An arginine in a loop of the target, a methyltransferase domain-containing protein from Pseudomonadota, gathers a cluster of acidic side chains from the 63-residue minibinder examined here. All structures and binding effects described are computed rather than measured.

Target sequence: MTLIHPPLAAPSTWITRWAHLIRPGGRVLDLACGSGRHAVWLAGQGFQVLAVDRDAEAVRGLPAGVEGRVEDLEQGAWPLAGVGRFDAIVVTNYLHRPLWPHLLEALAPGGVLLYETFSFGNETVGKPSRPDFLLRPGELLDVAHGALRVVGYEDGTLEVPKTAFVQRMCAVREETGPAGETAPPRYRLPGLG

Starting binder: SEFEKDLEKFKEELRDSFSRGVSGNELKEIVEDFLEKQGIDKSKYDLGSRGAAKELVKALEKQ

Here is the predicted structure of the unmutated complex.
């Protein structure tokens, strides 16, 4: 049996829908990046991308325009301490709950969290099926509460590439401005997306 | 044999997962389920690594 690197899949439409909220040219973390479908797309949009995965083969396959790191996100201390904060953090198809406080702290003021992964119900249609890998109803909203402003949130099913139960969120770490000096932020919702 | 059937199912799941550009959790679950069914100690494997999964298949096919 031969297992090879598949062709790079298209980015999730959740990521492409909300990328306009990210500071132009900003630093973006693609966490548990896999083959790098988001990292490559984001780099093509002009972002400075750091892509992180435990899979050394996947990281080695990343193109020169993406900075790759091989890290075990599930053992020991947070491996990205000291690399600075990010203008966006993208996480897709990955859930490791102990990372929540680290992800929140790693967002720069104005930073955007784009999170999309499998949720309760997916055990009825395939893998992942274990509770440790499935978001509970409302879980992303609970993570954001008191820390991030939720701009977009969906909890339902997708049919492509295959049937999946997913929960996904776009949330912003709002900047703190001086008292009495406010232009309310304008988080433009996607027009046709 | 039952092992051979299980190995073929495992290989099929890996191919399907890789074709979809899978990351962490799904791959980890596929490997864990197979190891648990075979009674193999999973604590020593790099779960969620495509390279580790490929090496595991190679080792099992030599048996």
């Amino acid at each position: 049996m031969t297992l090879i690197h598949p062709p790079l899949a298209a980015p999730s439409t959740w990521i492409t829908r909300w990328a306009h909220l990210i500071r132009p040219g900003g630093r973006v973390l693609d966490l548990a990046c896999g083959s790098g479908r988001h990292a490559v797309w984001l780099a093509g949009q002009g972002f400075q991308v750091l892509a992180v995965d435990r899979d050394a083969e996947a990281v080695r396959g990343l193109p020169a325009g993406v900075e790759g790191r091989v890290e075990d996100l599930e053992q020991g201390a947070w491996p990205l301490a000291g690399v600075g904060r990010f203008d966006a953090i993208v996480v897709t198809n990955y859930l490791h709950r102990p990372l929540w406080p680290h992800l929140l702290e790693a967002l720069a003021p104005g930073g955007v969290l784009l999170y999309e992964t499998f949720s309760f119900g997916n055990e009825t249609v395939g893998k992942p099926s274990r509770p440790d890998f499935l978001l509970r109803p409302g879980e992303l909203l609970d993570v954001a509460h008191g820390a991030l402003r939720v701009v977009g949130y969906e909890d339902g099913t997708l049919e492509v590439p295959k049937t999946a139960f997913v929960q996904r969120m776009c949330a912003v770490r709002e900047e703190t401005g001086p008292a009495g000096e406010t232009a309310p932020p304008r988080y433009r919702l996607p027009g046709l997306g | 044999s039952e092992f051979e059937k299980d190995l073929e199912k495992f290989k099929e799941e890996l191919r399907d997962s890789f074709s979809r550009g899978v990351s962490g959790n799904e791959l980890k679950e596929i490997v864990e389920d197979f190891l648990e069914k075979q009674g193999i100690d999973k604590s020593k494997y790099d779960l969620g690594s495509r390279g580790a999964a490929k090496e595991l298949v190679k080792a099992l096919e030599k048996q």

That arginine, R130, initially meets E29, E32, D33 and E36 on the binder's second helix. The first and third helices reach the target's N-terminal segment.

## Variant 1

R20M+I30K+V57A is expected to weaken binding. It removes a positive charge from helix 1 near target K162, but adds one to helix 2 near target K127, and shortens a helix 3 side chain with no stable target contact. The complex cannot be modelled reliably, so the cause remains open.

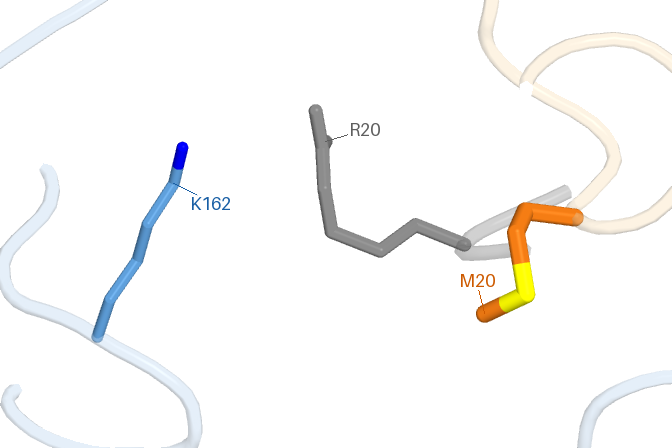
R20M near target K162, with the old side chain gray, the new one orange and the target blue. Here and below, any dashes link polar atoms that lie close in one sampled model; a bond that most other predictions lack is treated as absent in the text.

## Variant 2

In silico, the affinity of K11E+N25H+G48F declines relative to the running best. Binder position 11 still touches target M1, H25 preserves the asparagine's hydrogen bond to the target L95 backbone, and loop residue F48 rests against target R54. However, binder K28 loses its salt bridge to target E74 and its contact with F133, which may outweigh the added packing.

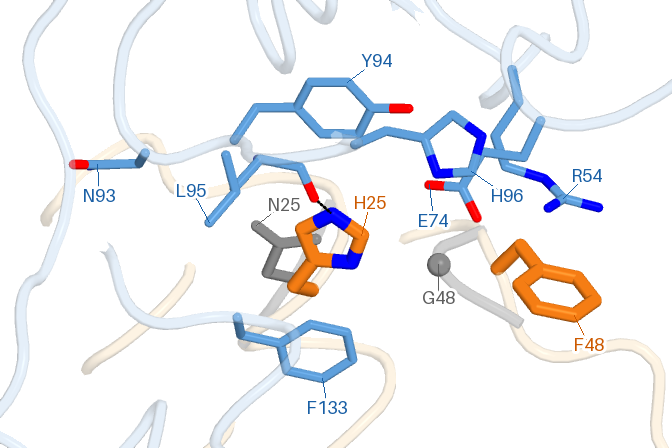
N25H and G48F, with target R54, Y94, L95 and F133.

## Variant 3

The binder with L47P should bind the target more avidly than the running best, and the substitution is carried forward. The loop leucine only grazes target R54, and proline makes no lasting contact, so contacts do not explain the gain. Proline may instead stiffen the loop before helix 3.

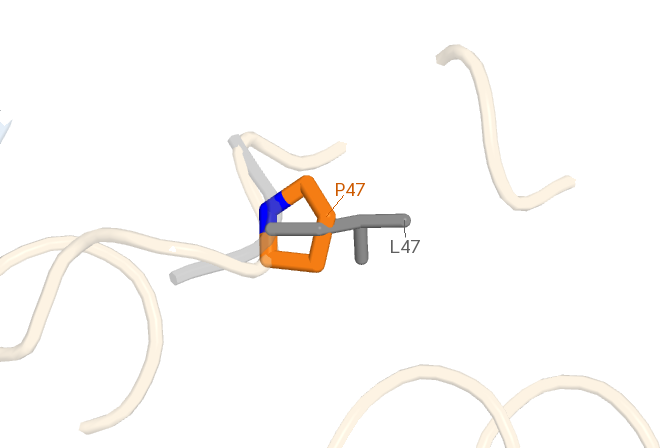
L47P, with no target residue close enough to be drawn.

## Variant 4

Here S19I+N25Q lowers predicted binding. Binder position 19 remains peripheral, while the longer Q25 adds a hydrogen bond to target E74. Binder L14 and K28 lose their packing against target L3 and F133, respectively, perhaps costing more than that bond returns.

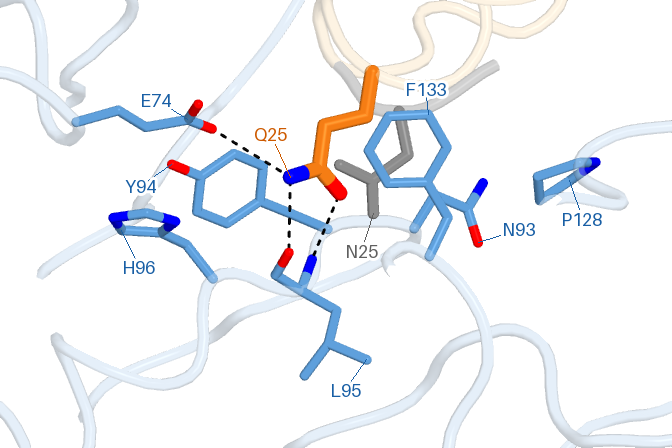
N25Q among target E74, Y94, L95 and F133.

## Variant 5

Introduced into this binder, R20F+N25Q is a predicted setback for binding. F20 replaces a like-charge approach to target K162 with nonpolar contact at P161. On helix 2, however, K28 loses target E74, and both K28 and E29 disengage from target F133, suggesting that glutamine disturbs its neighbours.

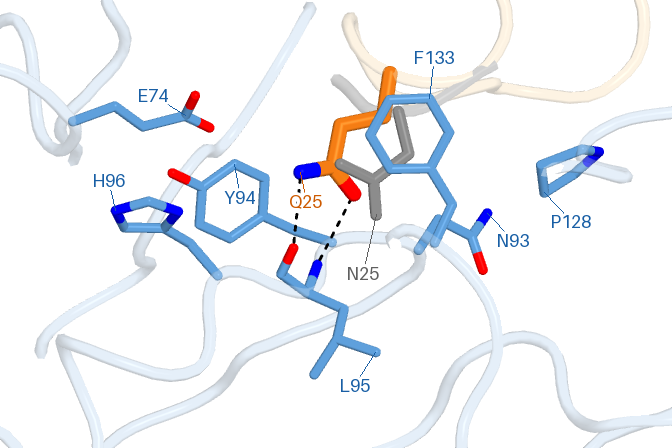
N25Q beside target Y94, L95, P128 and F133.

## Variant 6

S23Y+N25Y+K54N is expected to weaken binding greatly. Tyrosines replace small side chains facing target N93 and Y94, and helix 3 gives up the lysine that pairs with target E57. Crowding is plausible, but no dependable bound structure emerges to confirm it.

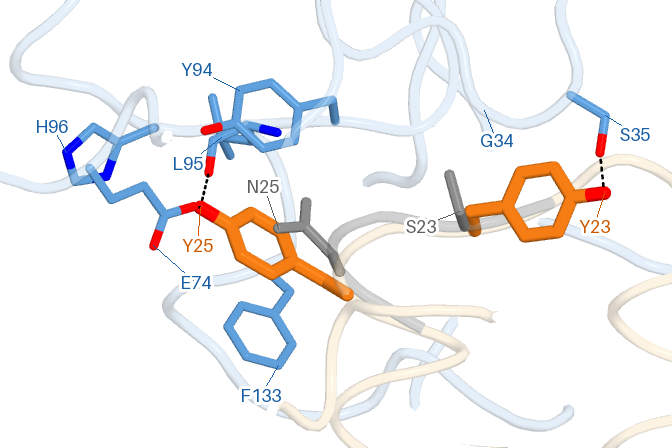
N25Y and S23Y, with target G34, S35, Y94 and F133.

## Variant 7

The computed affinity of G24I+N25F+D33E falls far below that of the running best. All the substitutions lie in helix 2. Phenylalanine lacks the amide that bonds to target L95, while glutamate lengthens the side chain bridging target K127 and R130. With the binder's placement uncertain, their separate effects are unknown.

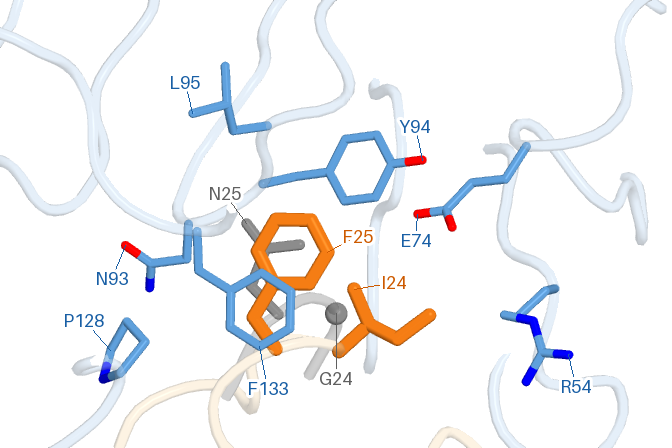
N25F and G24I, with target R54, Y94, L95 and F133.

## Variant 8

With N25Q+E26M, the binder should bind about as avidly as the running best, which is retained. M26 extends its packing from target K127 to P128. Q25 hydrogen-bonds to target E74, but binder K28 loses that partner and F133, so gains and losses may cancel.

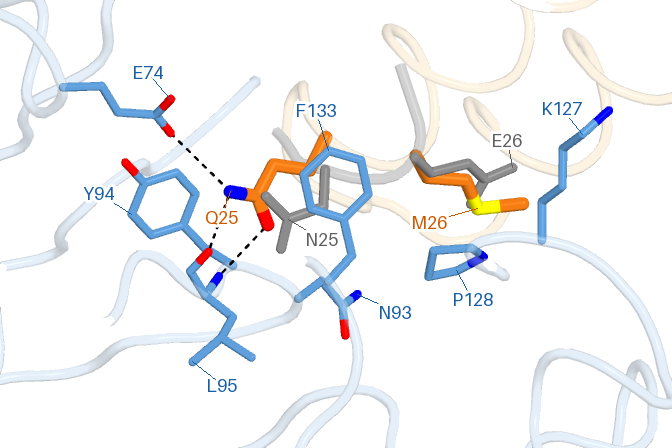
N25Q and E26M, with target E74, L95, K127 and P128.

## Variant 9

Here R15D keeps modelled binding steady and is not adopted. The helix 1 aspartate lies against target L3, which the arginine only brushes, and neighbouring binder D16 gains a salt bridge to target K162. These additions apparently bring little net benefit.

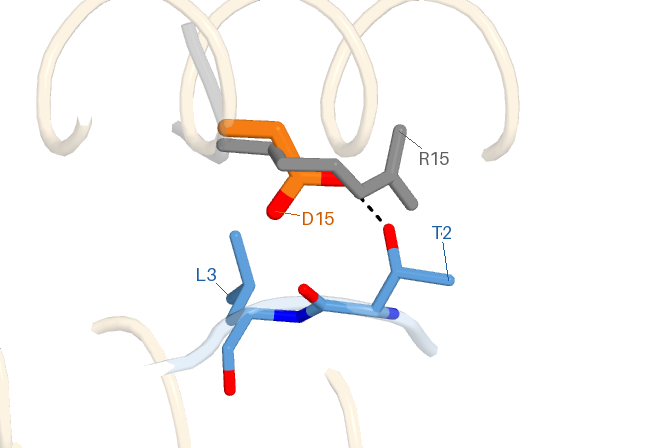
R15D beside target T2 and L3.

## Variant 10

S23A+E26M+R50E is a predicted improvement for binding and becomes the running best. Loop residue A23 sits lightly by target G34 and D53, M26 meets target P128, and the binder R20 backbone gains a hydrogen bond to target R37. On helix 3, E50 keeps the hydrogen bonds to target S35 and D55, yet trades a salt bridge with D55 for likely repulsion. The gain may therefore arise elsewhere, although no substitution is isolated.

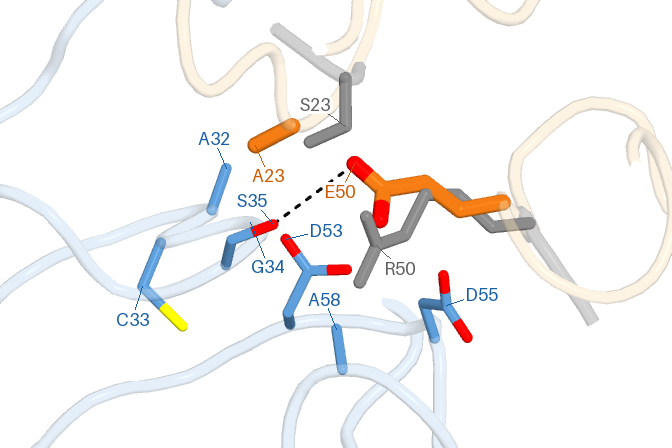
R50E and S23A, with target G34, S35, D53 and D55.

## Variant 11

V22I+E50R is expected to weaken binding. The larger loop residue I22 presses against target N93 and F118, while the restored R50 does not recover its salt bridge to target D55. Binder R20 loses its backbone bond to target R37, possibly because isoleucine displaces the loop.

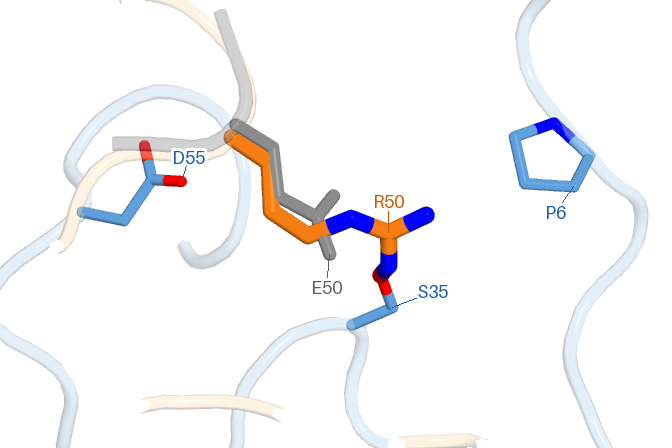
E50R near target P6, S35 and D55.

## Variant 12

In silico, affinity with K11L+E29F drops steeply relative to the running best. Binder K11 scarcely reaches the target, whereas E29 nestles into the target's K127 to R130 loop, hydrogen-bonding to S129 and the backbones of S129 and R130. Phenylalanine cannot supply these bonds, making it the likelier cause, though the variant yields no trustworthy complex.

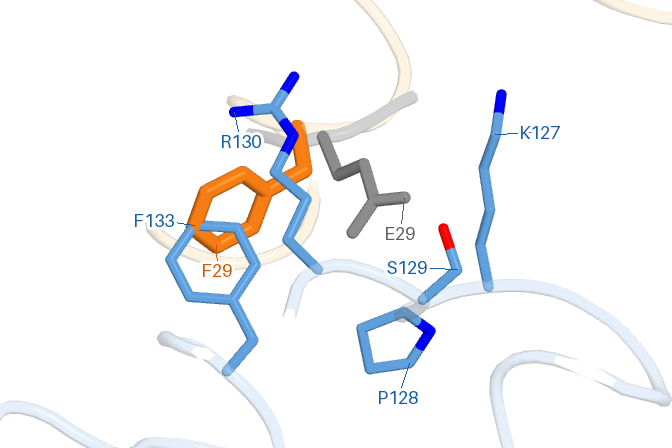
E29F laid onto the earlier design's pose, with target K127, P128, S129, R130 and F133.

## Variant 13

The binder with R15M+R20Q+G21L should bind less avidly than the running best. M15 adds packing against target L3 and I4, as does L21 against target A9 and R37. Yet hydrogen bonds from binder positions 20 and 50 to target R37 and S35, respectively, disappear. Bulk in place of the loop glycine may prevent a close approach.

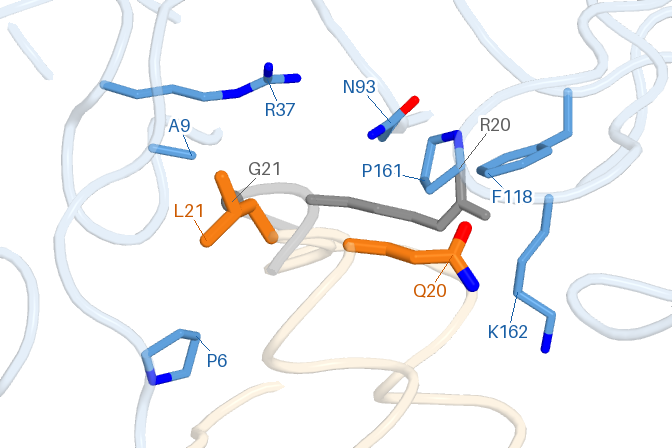
R20Q and G21L, with target A9, R37, N93 and K162.

## Variant 14

Here S19I+R20F raises predicted binding, and both substitutions are kept. At the end of helix 1, I19 contacts target P161, while F20 settles among target F118, P161, K162 and A164, a largely nonpolar surface suited to an aromatic ring. The F20 backbone bonds to target R37 and N93, and target S35 now bonds to binder G21 instead of E50. Each substitution appears earlier in a variant predicted to be weaker, which suggests that N25Q or the earlier background masks their value there.

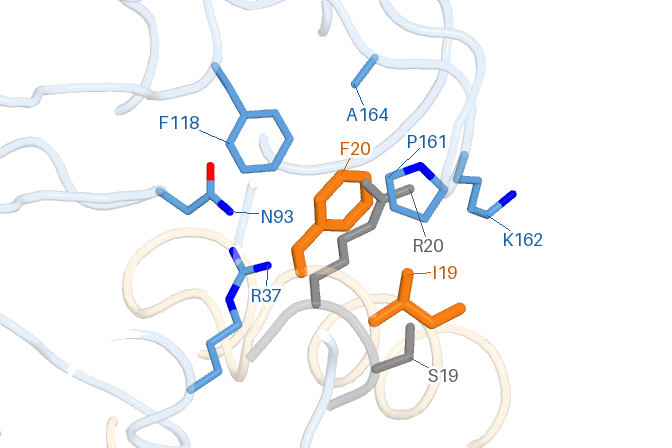
R20F and S19I, with target R37, N93, F118, P161, K162 and A164.

## Variant 15

Introduced into this binder, K11I+F18H is a neutral change for computed binding and is not retained. On helix 1, I11 has no persistent target partner. H18 keeps contact with target P6 and exchanges packing against L8 for a hydrogen bond to the P7 backbone, apparently an even trade.

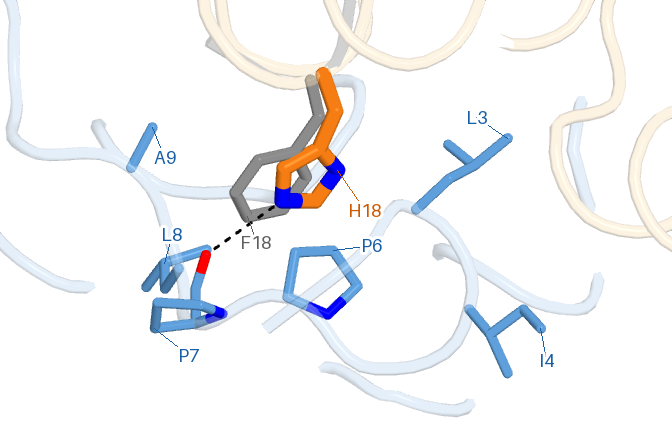
F18H beside target P6, P7 and L8.

## The final design

The best design is variant 14, which carries S19I+R20F+S23A+E26M+L47P+R50E. It has a confidently modelled interface and is predicted to bind far better than the starting binder.

Final sequence: SEFEKDLEKFKEELRDSFIFGVAGNMLKEIVEDFLEKQGIDKSKYDPGSEGAAKELVKALEKQ

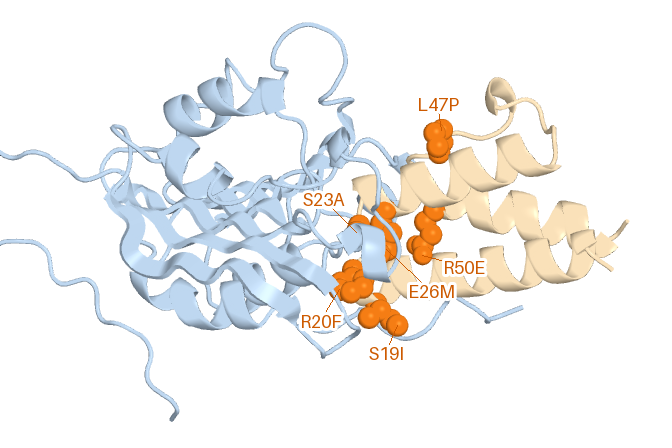
The final complex, with the target pale blue, the binder pale orange and side chains that differ from the start as orange spheres.

The predictions favor an acidic face on binder helix 2, with E29 hydrogen-bonded into the target loop and E32 and D33 paired with target R130. Nearby, they favor a compact amide at binder position 25 for the target L95 backbone and lysine at 28 for target E74, while methionine at 26 fits against target F118, K127 and P128. Hydrophobic side chains at binder positions 19 and 20, the latter aromatic, suit the patch around target P161. Small residues at 21 to 23 appear to let the binder loop approach target G34 and S35. Proline is favored at 47, and position 50 holds target D55 through its backbone with either charge.

The models disfavor variants with aromatic rings at binder positions 25 or 29, or added bulk at 21 to 24, although each such substitution is tested only alongside others. Extra packing seems most useful where it leaves the hydrogen bonds to backbone groups intact.